Changes to a minibinder against a Bacillota GNAT family N-acetyltransferase

A proline in a loop of the target, flanked by another proline and a glycine, was the landmark of this site. The target was a GNAT family N-acetyltransferase from Bacillota, or possibly one domain of it, and the binder was an 81-residue helical minibinder. All structures and binding outcomes here were computed, and none was measured.

Target sequence: MRENLDFSKLSSKFLIRRLDRRDLPAILALQERHPLYYRFCPPTPCREKILEDMAALPPGKTSKDKHYLGFFDGEDLVAILDVITAYPKEDTVFWGFFMVAKERSGKGVGSGLVREALQELKAQGYSSVRLGTMKGNPQSKAFWAKCGFMEMGIEARNDQGVMLVLSKEL

Starting binder sequence: QRFLSAEEVERLLRRLERQLRAQRSGRFSNYLAFFFADFGFSQADVDELRELYRRVASSGSAADIAEFIRRLRRLLAAAAQ

Predicted starting complex, target first:
Amino acid sequence: MRENLDFSKLSSKFLIRRLDRRDLPAILALQERHPLYYRFCPPTPCREKILEDMAALPPGKTSKDKHYLGFFDGEDLVAILDVITAYPKEDTVFWGFFMVAKERSGKGVGSGLVREALQELKAQGYSSVRLGTMKGNPQSKAFWAKCGFMEMGIEARNDQGVMLVLSKEL
Amino acid sequence: QRFLSAEEVERLLRRLERQLRAQRSGRFSNYLAFFFADFGFSQADVDELRELYRRVASSGSAADIAEFIRRLRRLLAAAAQ
Repeated sequence: MRENLDFSKLSSKFLIRRLDRRDLPAILALQERHPLYYRFCPPTPCREKILEDMAALPPGKTSKDKHYLGFFDGEDLVAILDVITAYPKEDTVFWGFFMVAKERSGKGVGSGLVREALQELKAQGYSSVRLGTMKGNPQSKAFWAKCGFMEMGIEARNDQGVMLVLSKEL
Repeated sequence: QRFLSAEEVERLLRRLERQLRAQRSGRFSNYLAFFFADFGFSQADVDELRELYRRVASSGSAADIAEFIRRLRRLLAAAAQ
């Protein structure tokens, strides 16, 4: 199993790079266009929360395992994907956050991006992807089901409520 | 899977302790929530762990970190049985 993800290959259509503090205005602008998501997953977007999310790690992982990625079409931030490699197991990737720009919604961009990323993670030797979604958000549940994710029967409780743990075998 | 050997538990707890000492975290993170969920801790135990974590986040003190780690160690050991 590789220690380093070659994240540049996760999309054939978009340029991918790690996001940092200089991207905060673009990240905030993207997130602010999704008020329904934040109704289920407060608080509303702010710089401090975004910085916390960019730094957040599972127990036992380090910054080398985390890739808070932006997908770009030219200068436009199209999507954000937070990736933790080898978590909770060596052959698993955890997705901590995924959001597509509102302007790109409803056109298959999100599902296409997920499909390509899953295919590439398989090619790089991973066996599964895990993520969490808020239990009370039917749109998110439907989206991940369409992408082939299945409930693991595990619930996780955070400050915002209850999350369902979903998994996709690769 | 969800079971960790005693050796694995101690390795993970040492890494987690270093993580907590090296940085202050603001809010109870989703990653901690996912971690606790993997071991099937009771809701009462999760609530206690969340409160202990809030103290770590507020104080950053070695004593609060040690209390959090000590409680988590006990819960992980119990889950292995």

That proline was target Pro59, and binder Leu12, Leu16, Leu32 and Phe35 started out gathered around it. The binder's second helix also covered a hydrophobic patch around target Phe94 and Met163, while its third reached target Arg157 and Asp159. Each variant was made from the working design, the best so far, and compared with it. Every change was to the binder.

With Gly26Asp in place in the second helix, predicted binding rose. The glycine had only grazed target Glu52, and the aspartate lay loosely near target Pro43, Lys49 and Gln160. Binder Asp38 also gained contact with target Pro88. Attraction to the lysine or a steadier helix start may have helped, but such faint contacts established neither. Asp26 was carried forward.

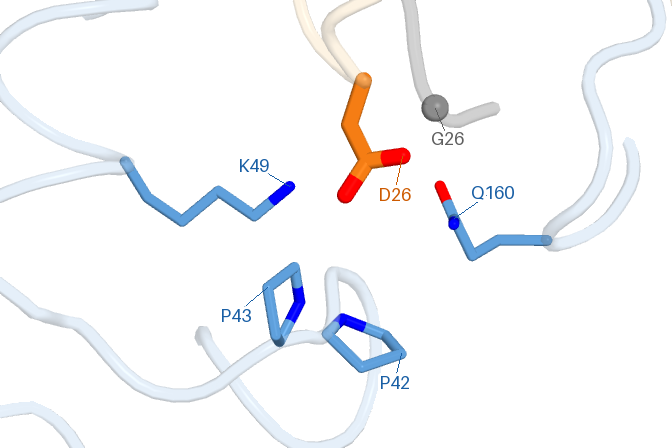
Gly26Asp near target Pro42, Pro43, Lys49 and Gln160, with the old binder laid onto the new pose and the old residue gray, the new orange and the target blue. These views use one predicted model apiece and draw its polar contacts as dashes; the text follows the consensus of the predictions, so the two can differ.

For Gln19Asn, Arg27Leu, Tyr31Glu and Arg50Tyr together, the model expected binding to fall sharply, and it found no reliable placement for the binder. Gln19 had hydrogen-bonded to the backbone of the target's Pro59 loop, Arg27 and Arg50 had formed salt bridges with target Asp53 and Asp159, and Tyr31 had rested against target Leu57, Ile84 and Phe94. With so much disturbed at once, no single change could be blamed. The variant was dropped.

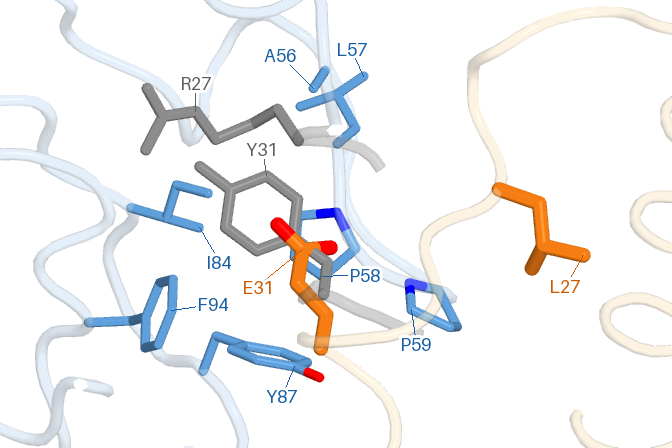
Tyr31Glu and Arg27Leu, with target Ala56 to Pro59, Ile84, Tyr87 and Phe94.

Following Leu16Val, Asp26Asn, Phe34Met and Phe35Tyr, predicted binding was greatly reduced. Met34 touched more of the target than the phenylalanine had, including Arg130 and Met163, while Asn26 stayed peripheral. However, Val16 lost target Pro59, Tyr35 left it for target Tyr87 and Pro88, and binder Leu12 and Arg15 also let go of that loop. The new contacts apparently did not make up for this release, and nothing was kept.

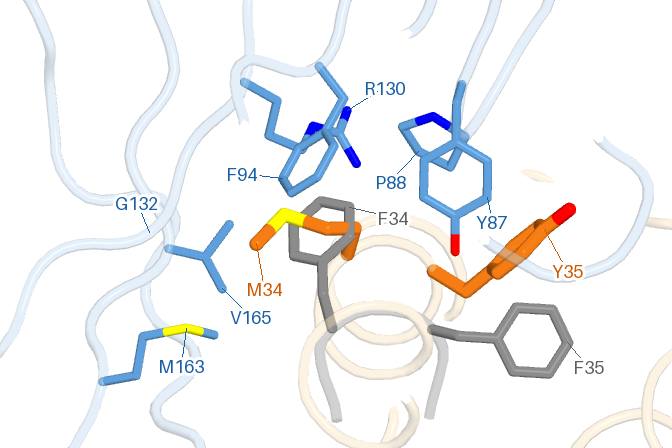
Phe34Met and Phe35Tyr, with target Tyr87, Pro88, Phe94, Arg130, Met163 and Val165.

Judged against the working design, the Asp26Arg and Phe34His variant had a predicted hold that was neither firmer nor looser. Arg26 made a backbone hydrogen bond with target Glu52. His34 kept the phenylalanine's partners, target Phe94 and Val165, and added Leu131 and Met163. Tolerance of a charge reversal suggested that position 26 did not strictly need an acid, though the changes might have offset each other. The working design stood.

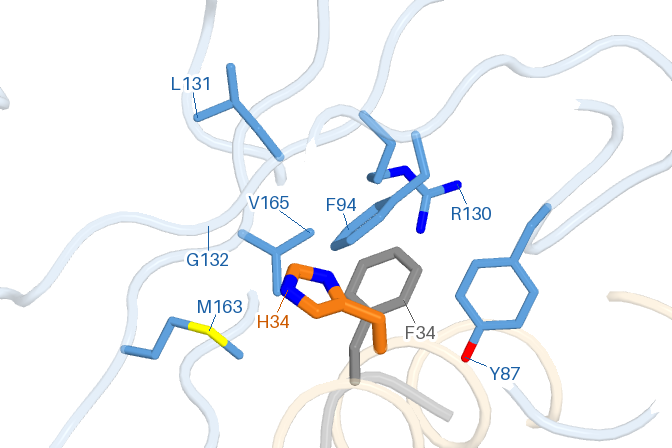
Phe34His, with target Phe94, Leu131, Met163 and Val165.

Arg54Glu, in the third helix, had a strongly unfavorable effect on predicted binding. The arginine had formed a salt bridge with target Asp159, whereas the glutamate found no lasting partner. Putting a negative charge near that aspartate probably turned attraction into repulsion. Arg54 stayed.

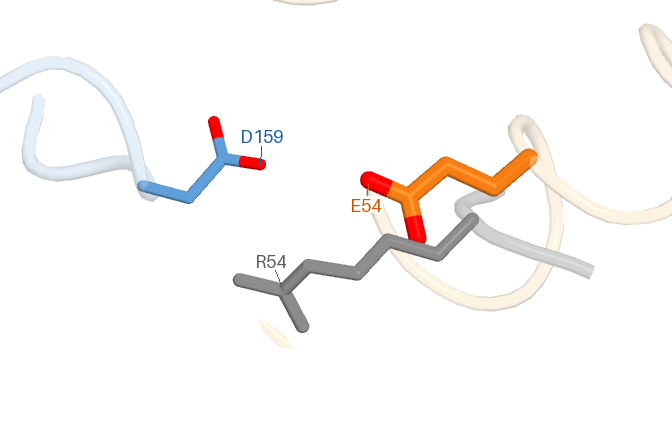
Arg54Glu, with target Asp159.

With Leu12Tyr, Asn30Ile, Ala37Ile and Asp38Phe in place, predicted binding fell steeply. No dependable complex emerged, so only the old contacts could be read. Isoleucine could not reproduce the hydrogen bond from Asn30 to target Asn158, nor phenylalanine the salt bridge from Asp38 to target Arg130. Larger side chains at 12 and 37 may also have crowded target Pro59 and Ala156. All were discarded.

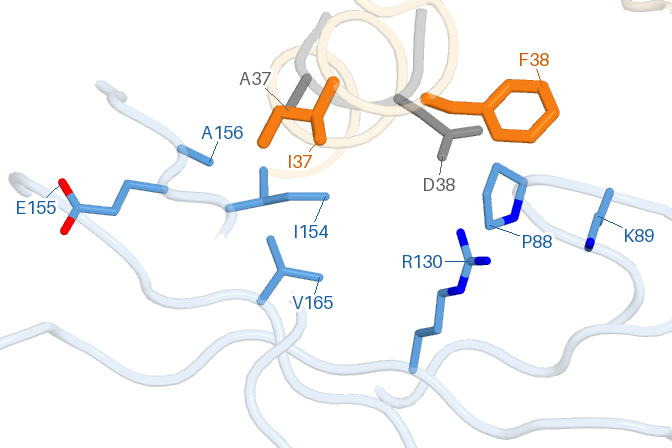
Ala37Ile and Asp38Phe, with target Pro88, Arg130 and Ile154 to Ala156.

For Leu32Met and Ala33Gly, the model expected binding to hold about level. Methionine, like leucine, only brushed target Pro59, and it also came near target Tyr87. Glycine gave up most of the alanine's contact with target Ala156. Both positions seemed to tolerate these modest substitutions, but neither change was adopted.

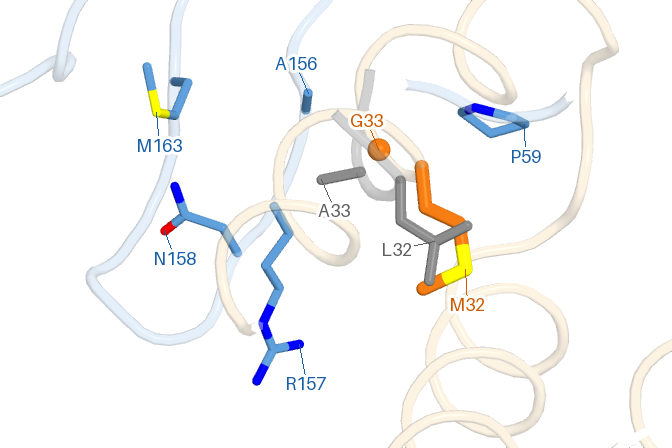
Ala33Gly and Leu32Met, with target Pro59, Ala156, Asn158 and Met163.

Following Arg15Tyr in the first helix, predicted binding was reduced. The arginine had lain against target Gly60 and hydrogen-bonded to its backbone. Tyrosine still touched Gly60, but its hydrogen bond moved to the backbone of target Lys61, which it also leaned against. A flexible, charged donor may have suited this loop better than a rigid ring, so Arg15 remained.

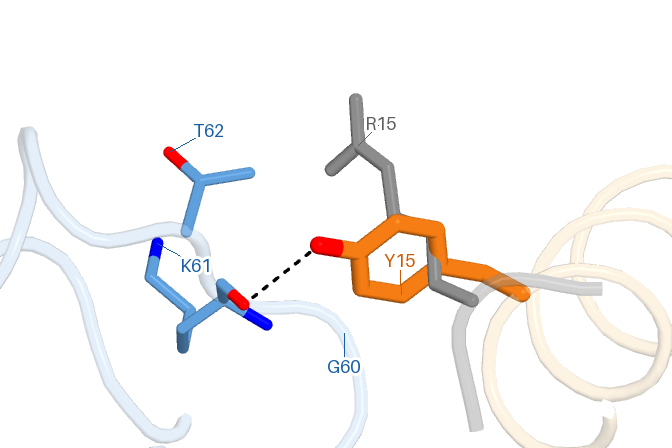
Arg15Tyr, with target Gly60, Lys61 and Thr62.

Compared with the working design, the Leu12Val and Tyr31His variant had a firmer predicted hold. Valine preserved the contact with target Pro59. Histidine kept target Ala56, Leu57, Pro58 and Phe94, but gave up the tyrosine's contact with target Ile84 and its hydrogen bonds to target Lys66, Asp82 and Tyr87. These losses did not explain the gain, although smaller side chains may have fitted more easily. Both changes were carried forward.

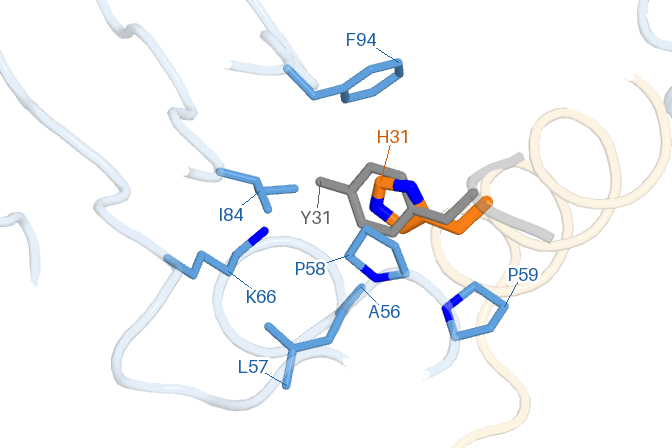
Tyr31His, with target Ala56 to Pro59, Lys66, Ile84 and Phe94.

The effect of Gln19Ile and Phe34Met on predicted binding was very unfavorable, and the model could not settle on a bound arrangement. Isoleucine had no polar group to replace the glutamine's hydrogen bonds to the backbone of target Leu57, Pro58 and Gly60. Methionine removed the ring that had rested on target Phe94, Met163 and Val165. Each position had already figured in a poor variant, so either could have been responsible. Neither change was kept.

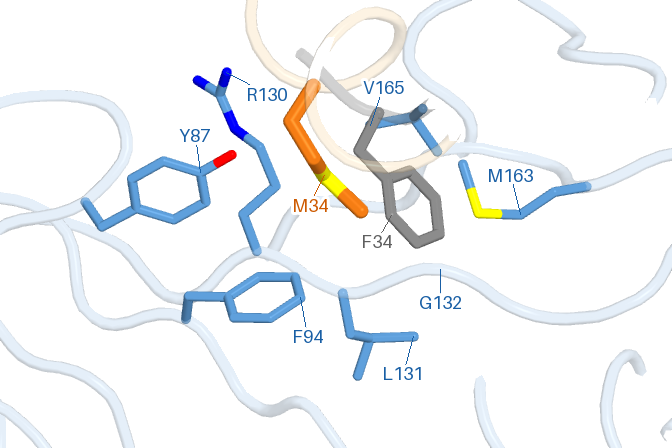
Phe34Met, with target Phe94, Gly132, Met163 and Val165.

With Arg21Lys, Ala22Thr, Asn30Asp and Phe34Leu in place, predicted binding rose. Positions 21 and 22 had no lasting target contact before or after. Asp30 preserved the hydrogen bond to target Asn158 and the contact with target Met163. Leu34 stayed against target Phe94, Ala156 and Met163 while losing Gly132 and Val165, so this patch appeared not to require an aromatic ring. Binder Arg50 also gained contacts with target Arg157 and Asn158. The whole set entered the working design, with no single change credited.

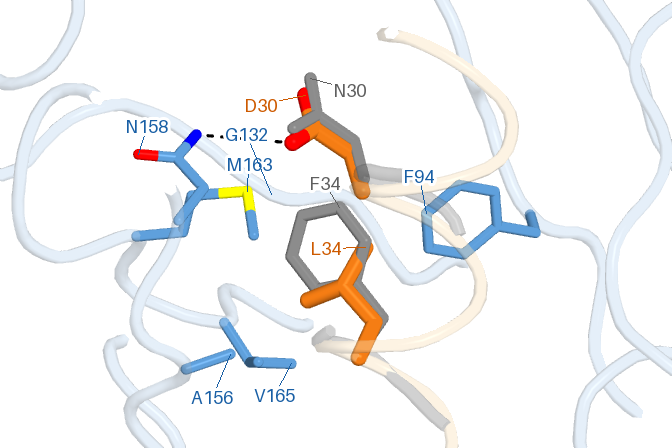
Phe34Leu and Asn30Asp, with target Phe94, Ala156, Asn158, Met163 and Val165.

For Asp30Asn and Gln43Asp, the model expected binding to stay about the same. The restored asparagine met target Asn158 and Met163 just as the aspartate had, suggesting that hydrogen bonding mattered more than charge there. Asp43 formed a salt bridge with target Arg157, where the glutamine had lacked a steady partner, yet the pair of changes brought no net benefit and was set aside.

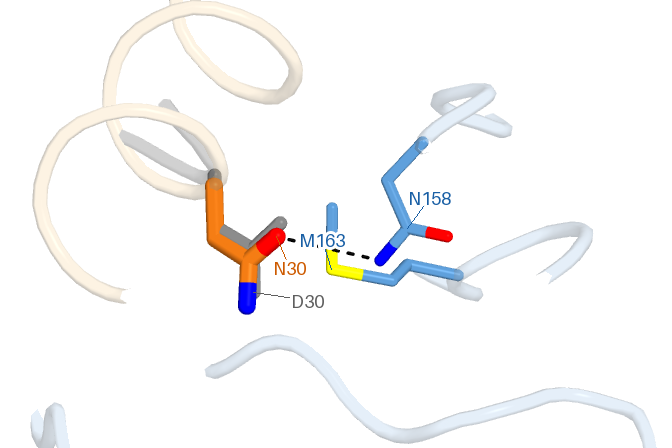
Asp30Asn, with target Asn158 and Met163.

Following Arg27Tyr in the second helix, predicted binding was sharply reduced. The arginine had made a salt bridge with target Asp53, hydrogen-bonded to the backbone of target Gly96 and lain against target Ala56 and Phe97. Tyrosine instead sat against target Ala56, Leu57 and Pro58. The binder shifted, with its Val12 and Arg15 losing target Pro59 and Gly60. This lone change suggested that the long, positive side chain helped fix the binder's position, and Arg27 was retained.

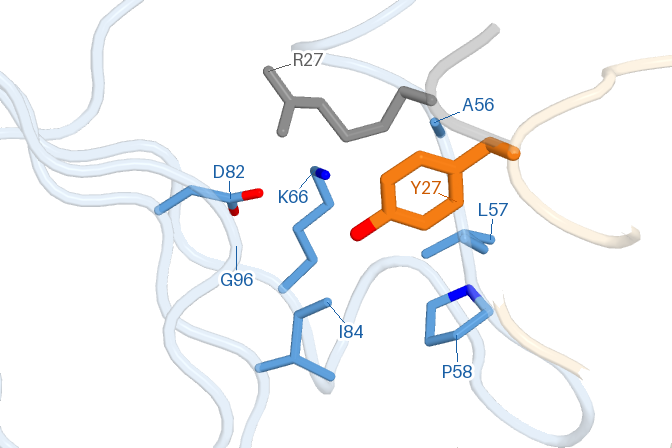
Arg27Tyr, with target Ala56, Leu57, Pro58 and Gly96.

Set beside the working design, the Ala37Glu and Arg50Lys variant had a much looser predicted hold. Glutamate spread from target Ala156 onto Ile154 and Glu155, bringing an acid near another acid. Lysine kept the backbone hydrogen bond to target Arg157 but lost the arginine's contact with target Asn158 and its salt bridge with target Asp159. Preserving the positive charge had not preserved that pairing. Either change could have done the harm, and both were dropped.

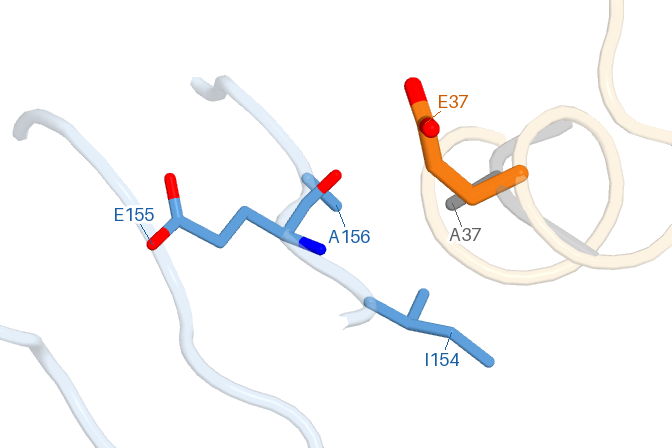
Ala37Glu, with target Ile154, Glu155 and Ala156.

Asp26Ile with Phe35Tyr was strongly unfavorable for predicted binding and left no trustworthy model of the complex. Asp26 had only skirted target Pro42, Pro43 and Lys49, whereas Phe35 had rested on target Pro59. Tyr35 had left that proline in an earlier variant, so its hydroxyl was one suspect, and a branched hydrophobic residue near the helix start was another. The working design was unchanged.

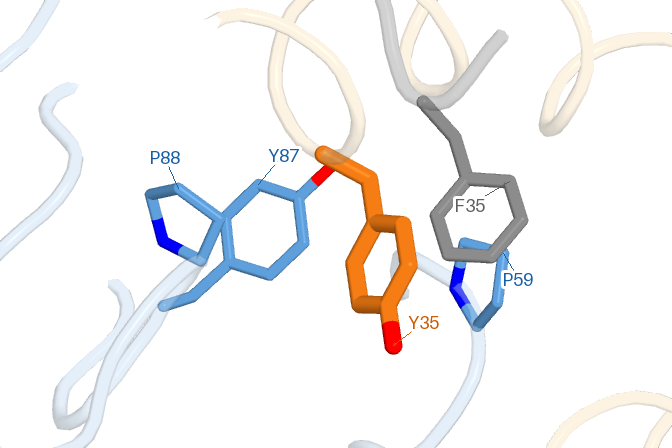
Phe35Tyr, with target Pro59, Tyr87 and Pro88.

With Arg27Gln and Phe35Leu in place, predicted binding fell a long way. Leucine still touched target Pro59. Glutamine kept target Ala56 and hydrogen-bonded to target Lys66, but lost the arginine's links to target Asp53, Gly96 and Phe97. The resemblance to Arg27Tyr pointed toward position 27, although Leu35 could not be cleared. Neither was adopted.

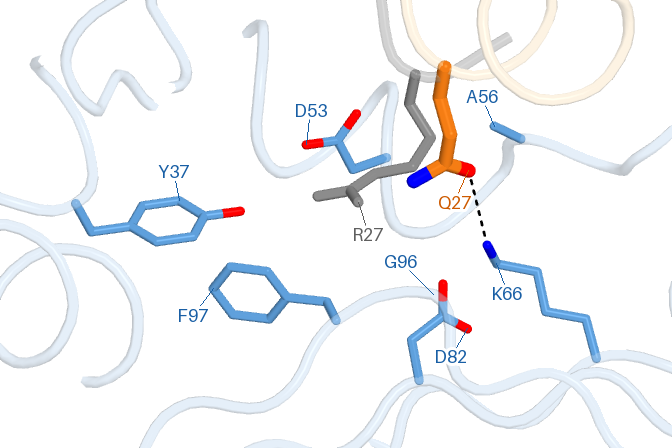
Arg27Gln, with target Asp53, Ala56, Lys66, Gly96 and Phe97.

For Ser25Gly and Arg54His, the model expected binding to rise. Glycine, in the loop before the second helix, loosened the serine's contact with target Glu52, and nearby binder Gln23 gained a hydrogen bond to the backbone of target Ala55. Arg54 by now scarcely reached target Asp159, whereas histidine hydrogen-bonded to it. A freer loop, the restored polar contact or both may have helped, and both changes were carried forward.

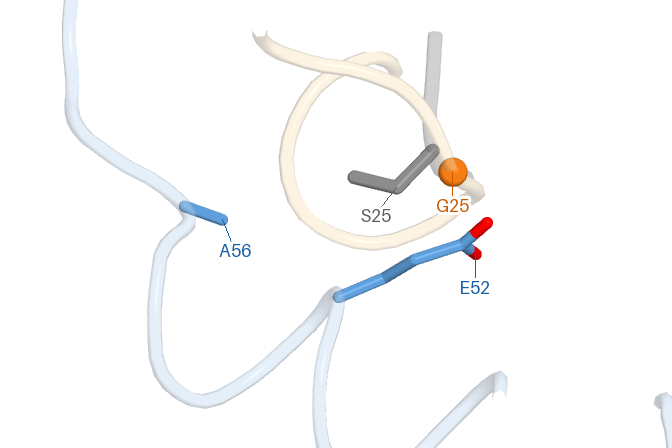
Ser25Gly, with target Glu52 and Ala56.

Following Leu32Lys, predicted binding was severely reduced, and the binder could not be placed with any certainty. The leucine had made only a glancing contact with target Pro59, too little to explain the result. Since methionine had been tolerated, the charge may have disturbed the binder's own packing or its hydrophobic surface around the proline. Leu32 stayed.

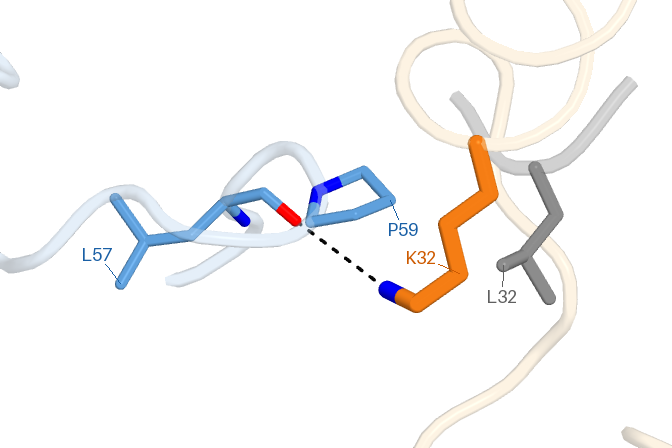
Leu32Lys, with target Leu57 and Pro59.

The best design overall carried Leu12Val, Arg21Lys, Ala22Thr, Ser25Gly, Gly26Asp, Asn30Asp, Tyr31His, Phe34Leu and Arg54His. It was predicted to bind far better than the start, and its interface was modelled with confidence.

Final binder sequence: QRFLSAEEVERVLRRLERQLKTQRGDRFSDHLALFFADFGFSQADVDELRELYHRVASSGSAADIAEFIRRLRRLLAAAAQ

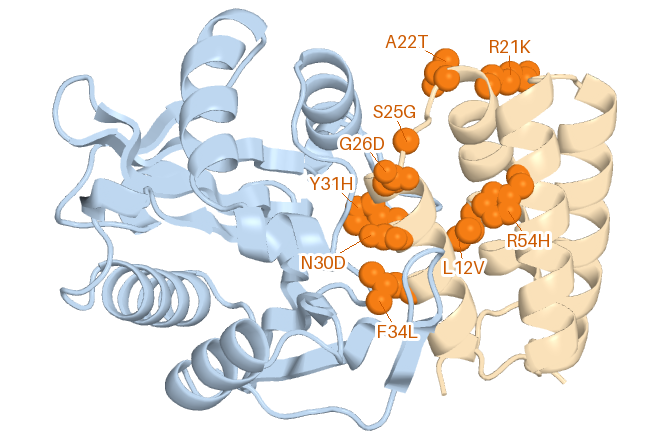
The final complex, with the target pale blue, the binder pale orange and side chains that differ from the start as orange spheres.

The predictions favored a binder that enclosed target Pro59 with hydrophobic side chains, here Val12, Leu16 and Phe35, with leucine or methionine nearby at 32. They favored hydrogen bonds to that loop's backbone from binder Arg15, Gln19 and Gln23, and arginine at 27 to reach target Asp53 and Gly96. Binder His31 and Leu34 sufficed to cover target Phe94, and the small Ala37 fitted against target Ala156. Among the polar contacts, the preferred designs had aspartate or asparagine at 30 for target Asn158, Asp38 for target Arg130, and Arg50 with histidine or arginine at 54 for target Asp159.

The clearest things to avoid, each tested alone, were tyrosine at binder position 15 or 27, lysine at 32 and glutamate at 54. Replacing Gln19, Phe35, Ala37, Asp38 or Arg50, or putting methionine at 34, fared badly only in combinations, so those warnings were less certain. Overall, the predictions favored keeping the loop contacts and the pairings with the target's aspartates over simply touching more of its surface.